# Side-chain swaps in a nanobody against Pai 1

The target is protease synthase and sporulation negative regulatory protein Pai 1, from Lactobacillales.

Target sequence: MTTEIRRAEATDLATLKQLSITTFADTYGAYNTAEDLEDYYQETYNDARLTTELSSATTGYYLVYQDGQLAGYTKLNIDESQSEAKGPAYLEVERIYVLPAFKRLGIGRDLIEFAETRARELGKTRVWLGVWDQNDAAQKFYGRMAFRKTGEHVFKLGTDEQRDFMLEKKL

Starting nanobody, numbered sequentially along the chain: QVQLVESGGGLVQAGGSLRLSCAASGITVSDVNMAWYRQDPGKQRALVARIMGIGIIDYDDSVKGRFTISRDNAKNTVHLQMNSLKPEDTAVYYCNALDVEGAKSYWGQGTQVTVSS

A model of the two together, with the target as the first chain:
Amino acid sequence: MTTEIRRAEATDLATLKQLSITTFADTYGAYNTAEDLEDYYQETYNDARLTTELSSATTGYYLVYQDGQLAGYTKLNIDESQSEAKGPAYLEVERIYVLPAFKRLGIGRDLIEFAETRARELGKTRVWLGVWDQNDAAQKFYGRMAFRKTGEHVFKLGTDEQRDFMLEKKL
Amino acid sequence: QVQLVESGGGLVQAGGSLRLSCAASGITVSDVNMAWYRQDPGKQRALVARIMGIGIIDYDDSVKGRFTISRDNAKNTVHLQMNSLKPEDTAVYYCNALDVEGAKSYWGQGTQVTVSS
Repeated sequence: MTTEIRRAEATDLATLKQLSITTFADTYGAYNTAEDLEDYYQETYNDARLTTELSSATTGYYLVYQDGQLAGYTKLNIDESQSEAKGPAYLEVERIYVLPAFKRLGIGRDLIEFAETRARELGKTRVWLGVWDQNDAAQKFYGRMAFRKTGEHVFKLGTDEQRDFMLEKKL
Repeated sequence: QVQLVESGGGLVQAGGSLRLSCAASGITVSDVNMAWYRQDPGKQRALVARIMGIGIIDYDDSVKGRFTISRDNAKNTVHLQMNSLKPEDTAVYYCNALDVEGAKSYWGQGTQVTVSS
């Protein structure tokens, strides 16, 4: 049983778009209108934007494979690419998604541990993320990984507003 | 214009089987993510089964081993074989297509499945 995590490159654009939209729909699809979701996809996951992000020095997308099968991804941000102004000591886990077929295999933990390793390699002392206030399962998961709530933020999804809890872990 | 038309719902006794079908037009079922969702009264739609354009098949834990999603590319149709049905499987079932390249999703009208005890 082998878990492999690698940085996504320009040749991964189509795969990353597929994962990003599919896993976002899995997380938010039951709680948002189709129009709001589609507006978000067109704004956030269009080819031009993903291409720009794939070449960024301060954003990294990472694909995770379980026994050679694509199982999910994470998006990690530092410095000016962070979604909130946290400063230079922080690494943000902006997205972390595991496809349903691969849940309960510890891949979510592997991705968080990877983010912590990347943060240490980059000289960062804190990891932070936002979690939707209605995503109880994810909140419990992050609590088990020793993240603690430090604040809240309103996240906009199309014309609808969602509330996120901000969580941090000191490395 | 994309259209998804579900069929195959109905009333069945617990332990029985149903086969749902979703006939698609305006898209090619092998190029997009095709899925079945269920909706209980007063609740949000929930994913039941999905076959992704890149070949990954996903099932909700509650139906794993009992339901099978499949594609018939010649008929441009997706099926949900529902075996060992339980009363808690009672819901309206919707066919969904997610066209990732166009960043657009489409829904059928829904088909009622009722499982009597």

All structures and outcomes below were computed rather than measured, so treat them as plausible but untested predictions.

## 1. V100->F and K104->R

In the binder's CDR3, V100 lay against target K17, Q18 and I21, and K104 against target E38. The pair of swaps was a predicted gain for binding, making this mutant the parent for further changes.

F100 rested on target Q18 and I21, while R104 added a salt bridge to E38. A larger nonpolar surface and better charge pairing could both have helped.

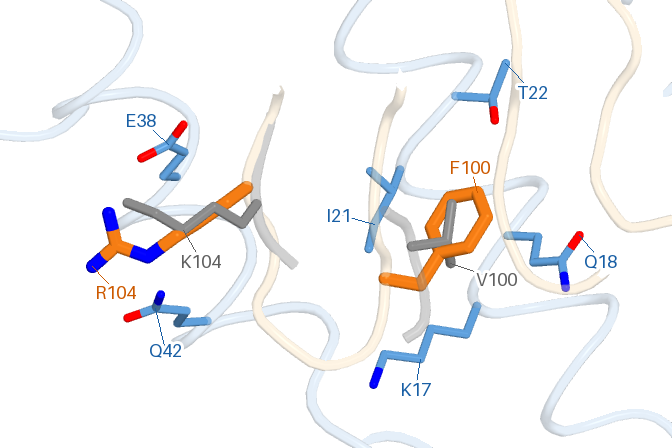
V100->F and K104->R near target Q18, I21 and E38, with old side chains gray, new ones orange and target residues blue. Throughout, dashed lines are the polar contacts of just the one model drawn; the description keeps to bonds found in a majority of the models.

## 2. F100->L and G102->D

In CDR3, F100 covered target Q18 and I21, and G102 made a backbone hydrogen bond to target Q42. With these swaps, the binder likely ranked below the parent, which was kept.

L100 reached the same residues, but D102 touched target E38 instead of bonding to Q42, and binder L98 lost target I21. Placing one acid beside another may have been costly, as may losing the ring.

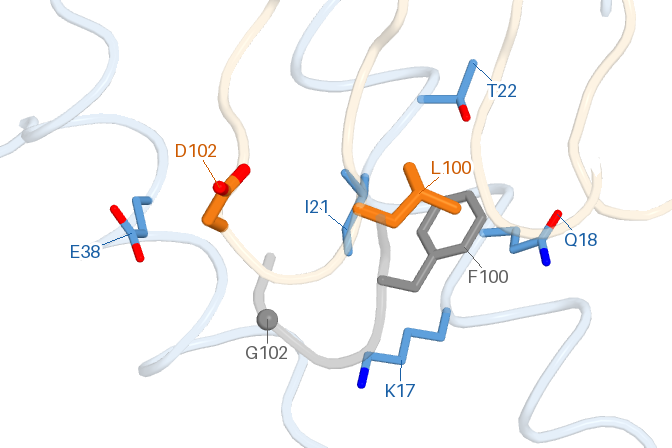
F100->L and G102->D near target Q18, I21 and E38.

## 3. I56->Y and F100->S

I56 in CDR2 only grazed target L70 and L99, while F100 sat on target Q18 and I21. Against the parent, this mutant lost heavily on predicted affinity and was dropped.

It had no reliable bound structure to inspect. Serine would leave I21 less covered, and tyrosine might fit poorly beside the leucines.

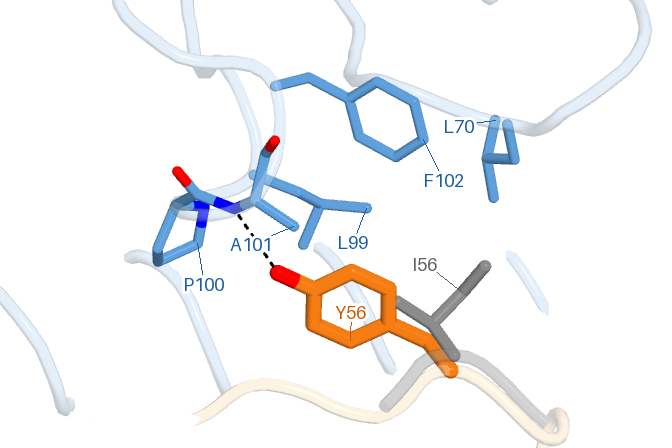
I56->Y near target L70 and L99.

## 4. I54->S and A103->K

I54 in CDR2 touched target T15 and Q18, and its backbone hydrogen-bonded to Q18. A103 in CDR3 touched target Y41. Once both swaps were introduced, the nanobody became a much weaker binder in the model, so the parent stayed.

Its placement on the target was uncertain. Both swaps put polar groups where nonpolar ones had made contact, which could explain the drop.

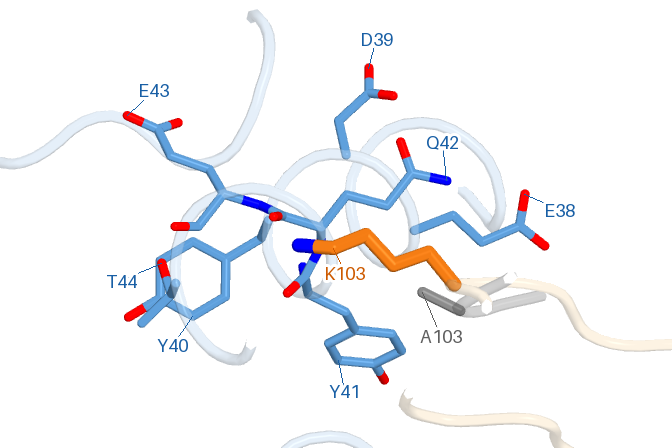
A103->K, overlaid on the parent's pose, near target E38, Y41 and Q42.

## 5. D58->N and A103->F

D58 in CDR2 lay against target P100 and hydrogen-bonded to the backbone of target A101, while A103 reached only target Y41. This combination tended to improve predicted binding and became the new parent.

F103 spread across target K17, I21, Y41, Q42, Y45 and N46. N58 kept P100 but lost the hydrogen bond, and binder G102 lost its bond to target Q42. The ring probably filled space that alanine had left empty, though the two swaps were not separated here.

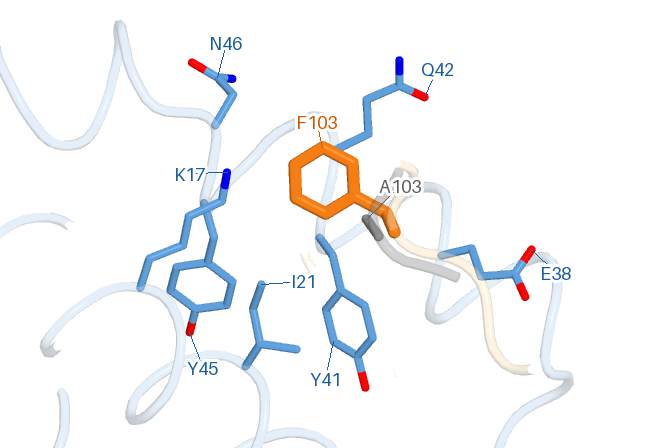
A103->F among target K17, I21, Y41, Q42, Y45 and N46.

## 6. M52->T and I56->E

In CDR2, M52 rested on target Q18 and T22, and I56 now sat against target L70 and L99. With both swaps in the sequence, expected affinity was far lower, and the mutant was set aside.

No convincing complex emerged. Threonine lacks methionine's reach, and glutamate would bring a charge up against two leucines, so either could have been responsible.

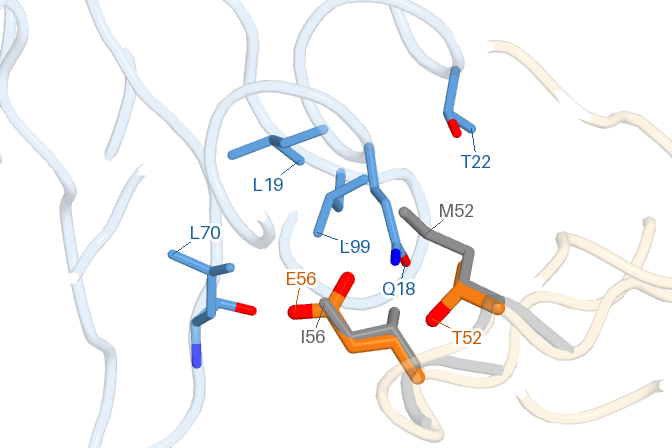
M52->T and I56->E, overlaid on the parent's pose, near target Q18, T22, L70 and L99.

## 7. N33->D and G53->L

N33 in CDR1 hydrogen-bonded to target T22, and G53 in CDR2 just brushed target Q18. These swaps were a large predicted loss for binding, leaving the parent in place.

The model could not settle on a binding mode. Aspartate cannot donate a hydrogen bond as asparagine can, and leucine may have crowded the loop's approach to Q18.

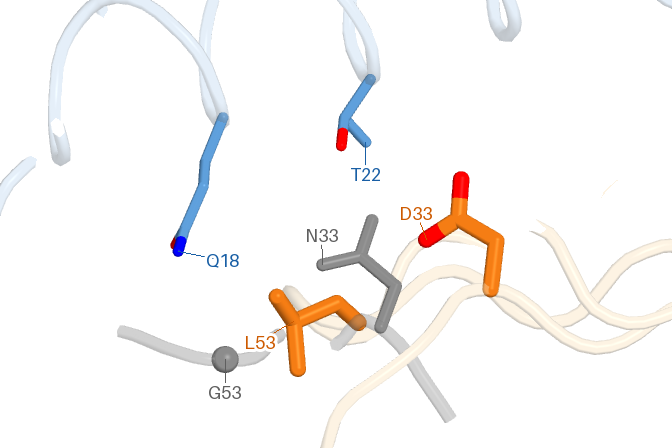
N33->D and G53->L near target Q18 and T22.

## 8. N58->D and L98->Y

N58 touched target P100, and L98 in CDR3 touched target I21. With the original aspartate restored and tyrosine at 98, the binder likely ranked above the parent, and it took over that role.

Y98 stayed on I21, and binder G53 gained a backbone hydrogen bond to target Q18. However, D58 only skimmed target P100 and A101, binder F103 lost target Y45 and N46, and binder R104 no longer lay against target E38. The ring may have covered I21 better, but these mixed changes do not clearly explain the gain.

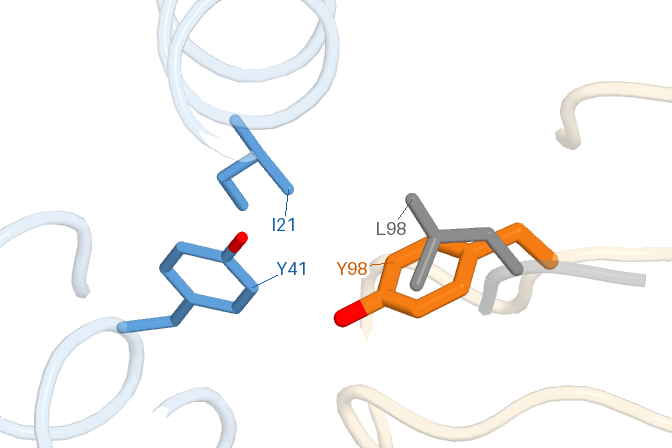
L98->Y beside target I21 and Y41.

## 9. I57->Y and F100->H

I57 in CDR2 made slight contact with target A101. F100 lay on target Q18 and I21, with a backbone hydrogen bond to target K17. Against the parent, the mutant lost badly on computed affinity and was not kept.

Y57 found no lasting partner. H100 still touched Q18 and I21 but lacked the K17 bond, and binder D58 ended up near the like charge of target D26. Histidine's more polar ring may have suited I21 poorly, despite added contacts from binder Y98 and F103 to target Y41 and Y45, respectively.

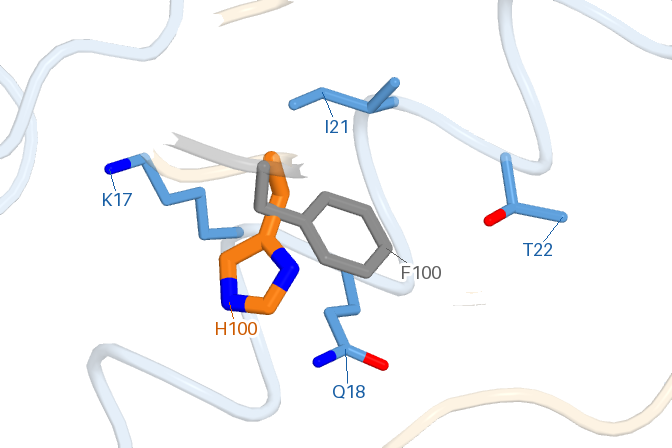
F100->H near target K17, Q18 and I21.

## 10. N33->R and F100->G

N33 supplied a hydrogen bond to target T22, while F100 engaged target K17, Q18 and I21. Once these swaps were made, the nanobody was predicted to be a far weaker binder, so the parent stood.

There was no trustworthy pose. Glycine removes the ring altogether, consistent with the poor showing of mutants carrying leucine, serine or histidine there. Arginine may also have been too long for asparagine's place.

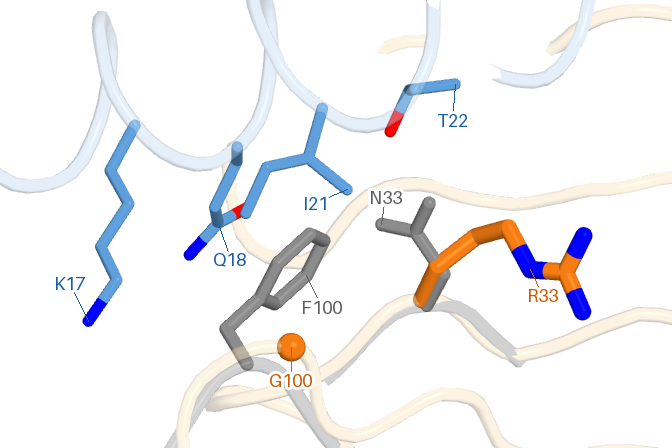
F100->G and N33->R, overlaid on the parent's pose, near target K17, Q18, I21 and T22.

## 11. I54->M and Y98->Q

I54 contacted target T15 and Q18, and Y98 covered target I21. Together, the swaps tended to worsen predicted binding, and neither was retained.

M54 preserved isoleucine's contacts, including the backbone bond to Q18, and Q98 still reached I21. Binder Q44 and D58 even gained hydrogen bonds to the target backbone at A30 and A101. The contacts alone do not explain the loss, though glutamine is plausibly a poorer partner for I21 than an aromatic ring.

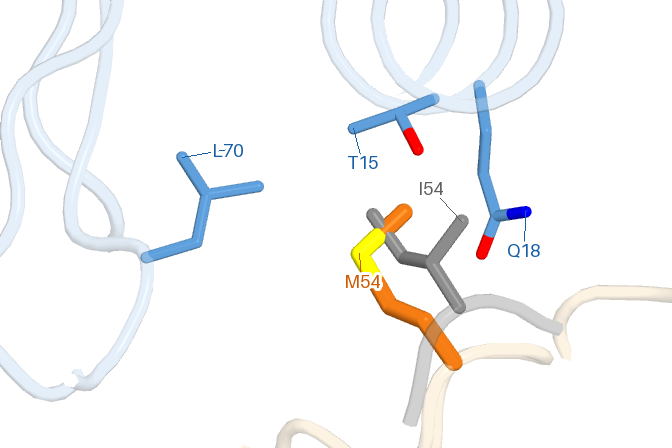
I54->M near target T15, Q18 and L70.

## 12. I54->K and Y98->F

The starting contacts were again I54 on target T15 and Q18, and Y98 on target I21. With this pair in the sequence, computed affinity was much lower, and the parent was unchanged.

The mutant could not be placed with confidence. Phenylalanine removes only a hydroxyl, whereas lysine puts a charge at a nonpolar contact, making I54->K the likelier cause.

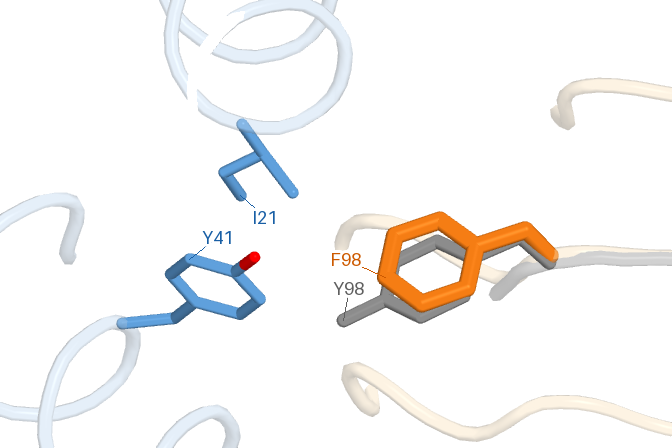
Y98->F, overlaid on the parent's pose, beside target I21 and Y41.

## 13. D31->I and Y98->F

D31 in CDR1 was only marginally in touch with target Q18, and Y98 sat on target I21. The swaps were roughly binding-neutral in the prediction, so the parent was retained.

I31 remained peripheral, F98 touched target I21 and Y41, and binder S105 gained a backbone hydrogen bond to target E38. The hydroxyl at 98 therefore seemed dispensable, which strengthened the case against lysine in the previous mutant.

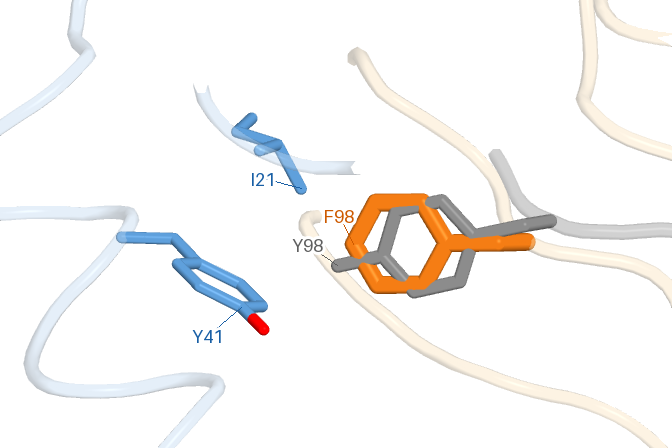
Y98->F beside target I21 and Y41.

## 14. D31->E and I57->V

D31 and I57 lay at the fringe, scarcely reaching target Q18 and A101, respectively. With these swaps, the binder likely ranked alongside the parent and did not replace it.

E31 still only grazed Q18, V57 had no consistent contact, and binder Y98 picked up target Y41. Conservative changes at such lightly engaged positions probably had little to alter.

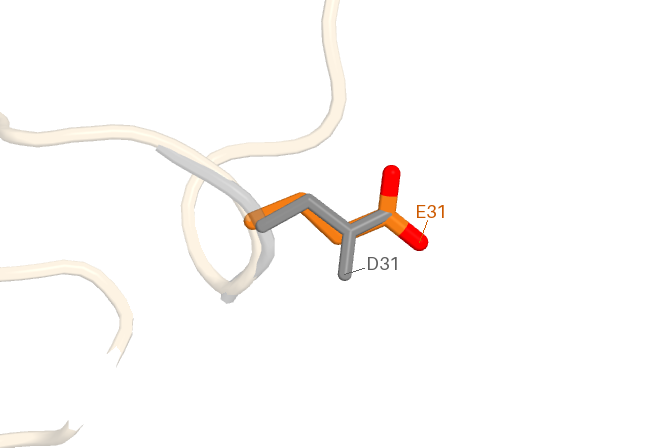
D31->E, with no target residue close enough to be drawn.

## 15. I54->R and F103->L

I54 lay on target T15 and Q18, while F103 spanned target K17, I21, Y41 and Q42. Against the parent, this mutant lost by a wide margin on modelled affinity and was discarded.

No dependable pose was found, just as when serine or lysine occupied position 54. That pattern suggested a need for a nonpolar side chain there, although shrinking F103 may have added to the loss.

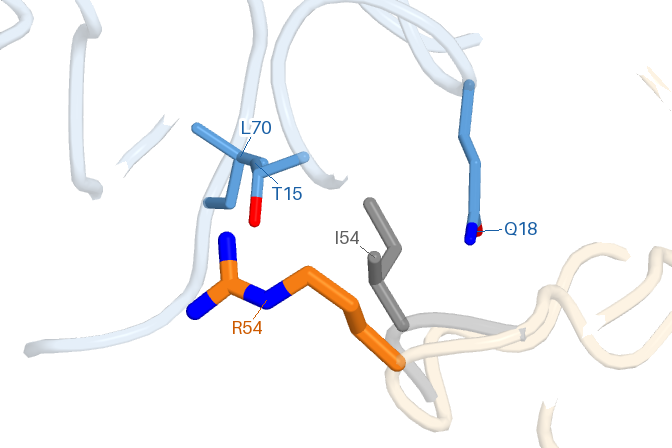
I54->R, overlaid on the parent's pose, near target T15, Q18 and L70.

## 16. G53->P and F103->L

G53 hydrogen-bonded through its backbone to target Q18, and F103 bridged target K17, I21, Y41 and Q42. Once both were swapped, the nanobody became a weaker predicted binder, and the parent remained.

L103 kept only Y41 and Q42. P53 touched Q18 without a hydrogen bond, and binder I54 lost both its packing and its bond to Q18. Proline, which has no backbone NH, may have disrupted the loop's grip, while leucine appeared too small to span the site.

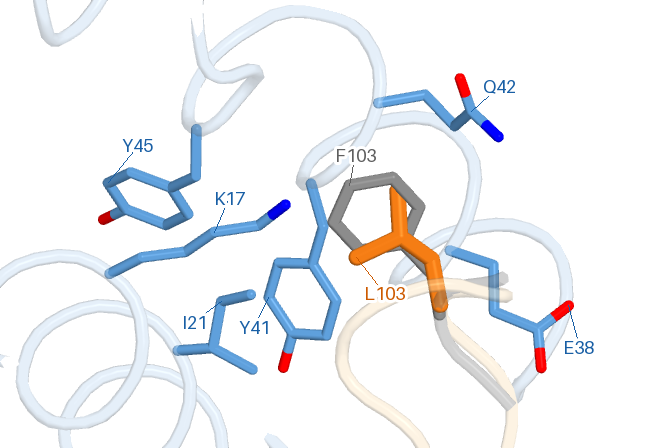
F103->L among target K17, I21, Y41 and Q42.

## 17. N33->L and G53->N

N33 hydrogen-bonded to target T22, and the G53 backbone to target Q18. These swaps tended to worsen computed binding and were not carried forward.

L33 hardly reached T22, though binder F100 now touched it. N53 hydrogen-bonded to Q18, but binder I54 lost its own backbone bond there. As with leucine and proline, a side chain at 53 may have disturbed the loop, and the missing T22 bond probably hurt too.

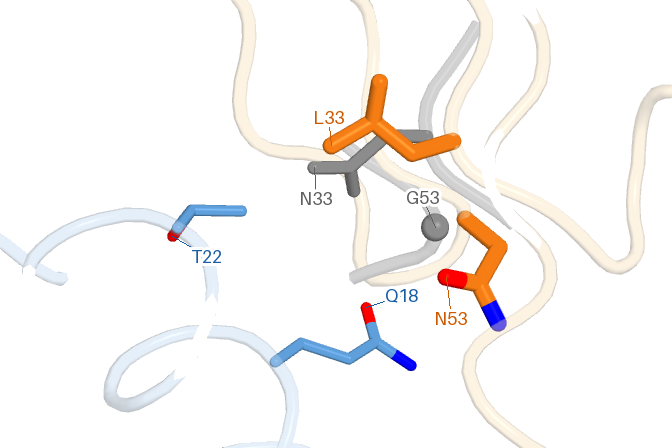
N33->L and G53->N near target Q18 and T22.

## The best design and what the target wants

Mutant 8 was the best overall, carrying L98->Y, V100->F, A103->F and K104->R relative to the start. Its predicted binding was far better than the starting nanobody's, with moderate confidence in the modelled interface.

Final sequence: QVQLVESGGGLVQAGGSLRLSCAASGITVSDVNMAWYRQDPGKQRALVARIMGIGIIDYDDSVKGRFTISRDNAKNTVHLQMNSLKPEDTAVYYCNAYDFEGFRSYWGQGTQVTVSS

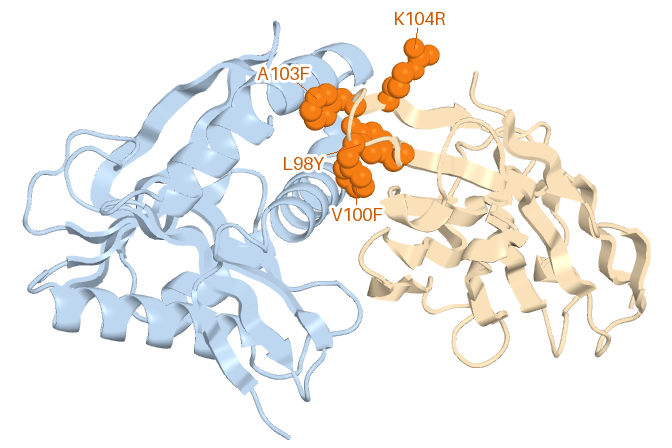
The final complex, with the target pale blue, the binder pale orange and side chains that differ from the start as orange spheres.

The predictions favored aromatic CDR3 side chains around target I21: phenylalanine at binder 100 against Q18 and I21, phenylalanine at 103 reaching from K17 and I21 to Y41 and Q42, and tyrosine or phenylalanine at 98. Swaps always came in pairs, so these individual preferences are inferences.

In CDR2, the model favored nonpolar M52 on target Q18 and T22, I54 on target T15 and Q18, and I56 on target L70 and L99. Glycine at binder 53 appeared to let the loop's backbone hydrogen-bond to target Q18, and N33 in CDR1 supplied a hydrogen bond to target T22.

Binder R50 formed a salt bridge with target D26 but was never varied, and neither was binder E101, which sat near the like charge of target D47. R104 was not among the final design's main contacts, so its value was uncertain. Binder position 31 seemed tolerant, and 57 accepted valine.

The predictions argued against smaller or more polar residues at binder 98, 100 and 103, polar or charged ones at 54 and 56, an acid at 102 beside target E38, and replacing N33, M52 or G53.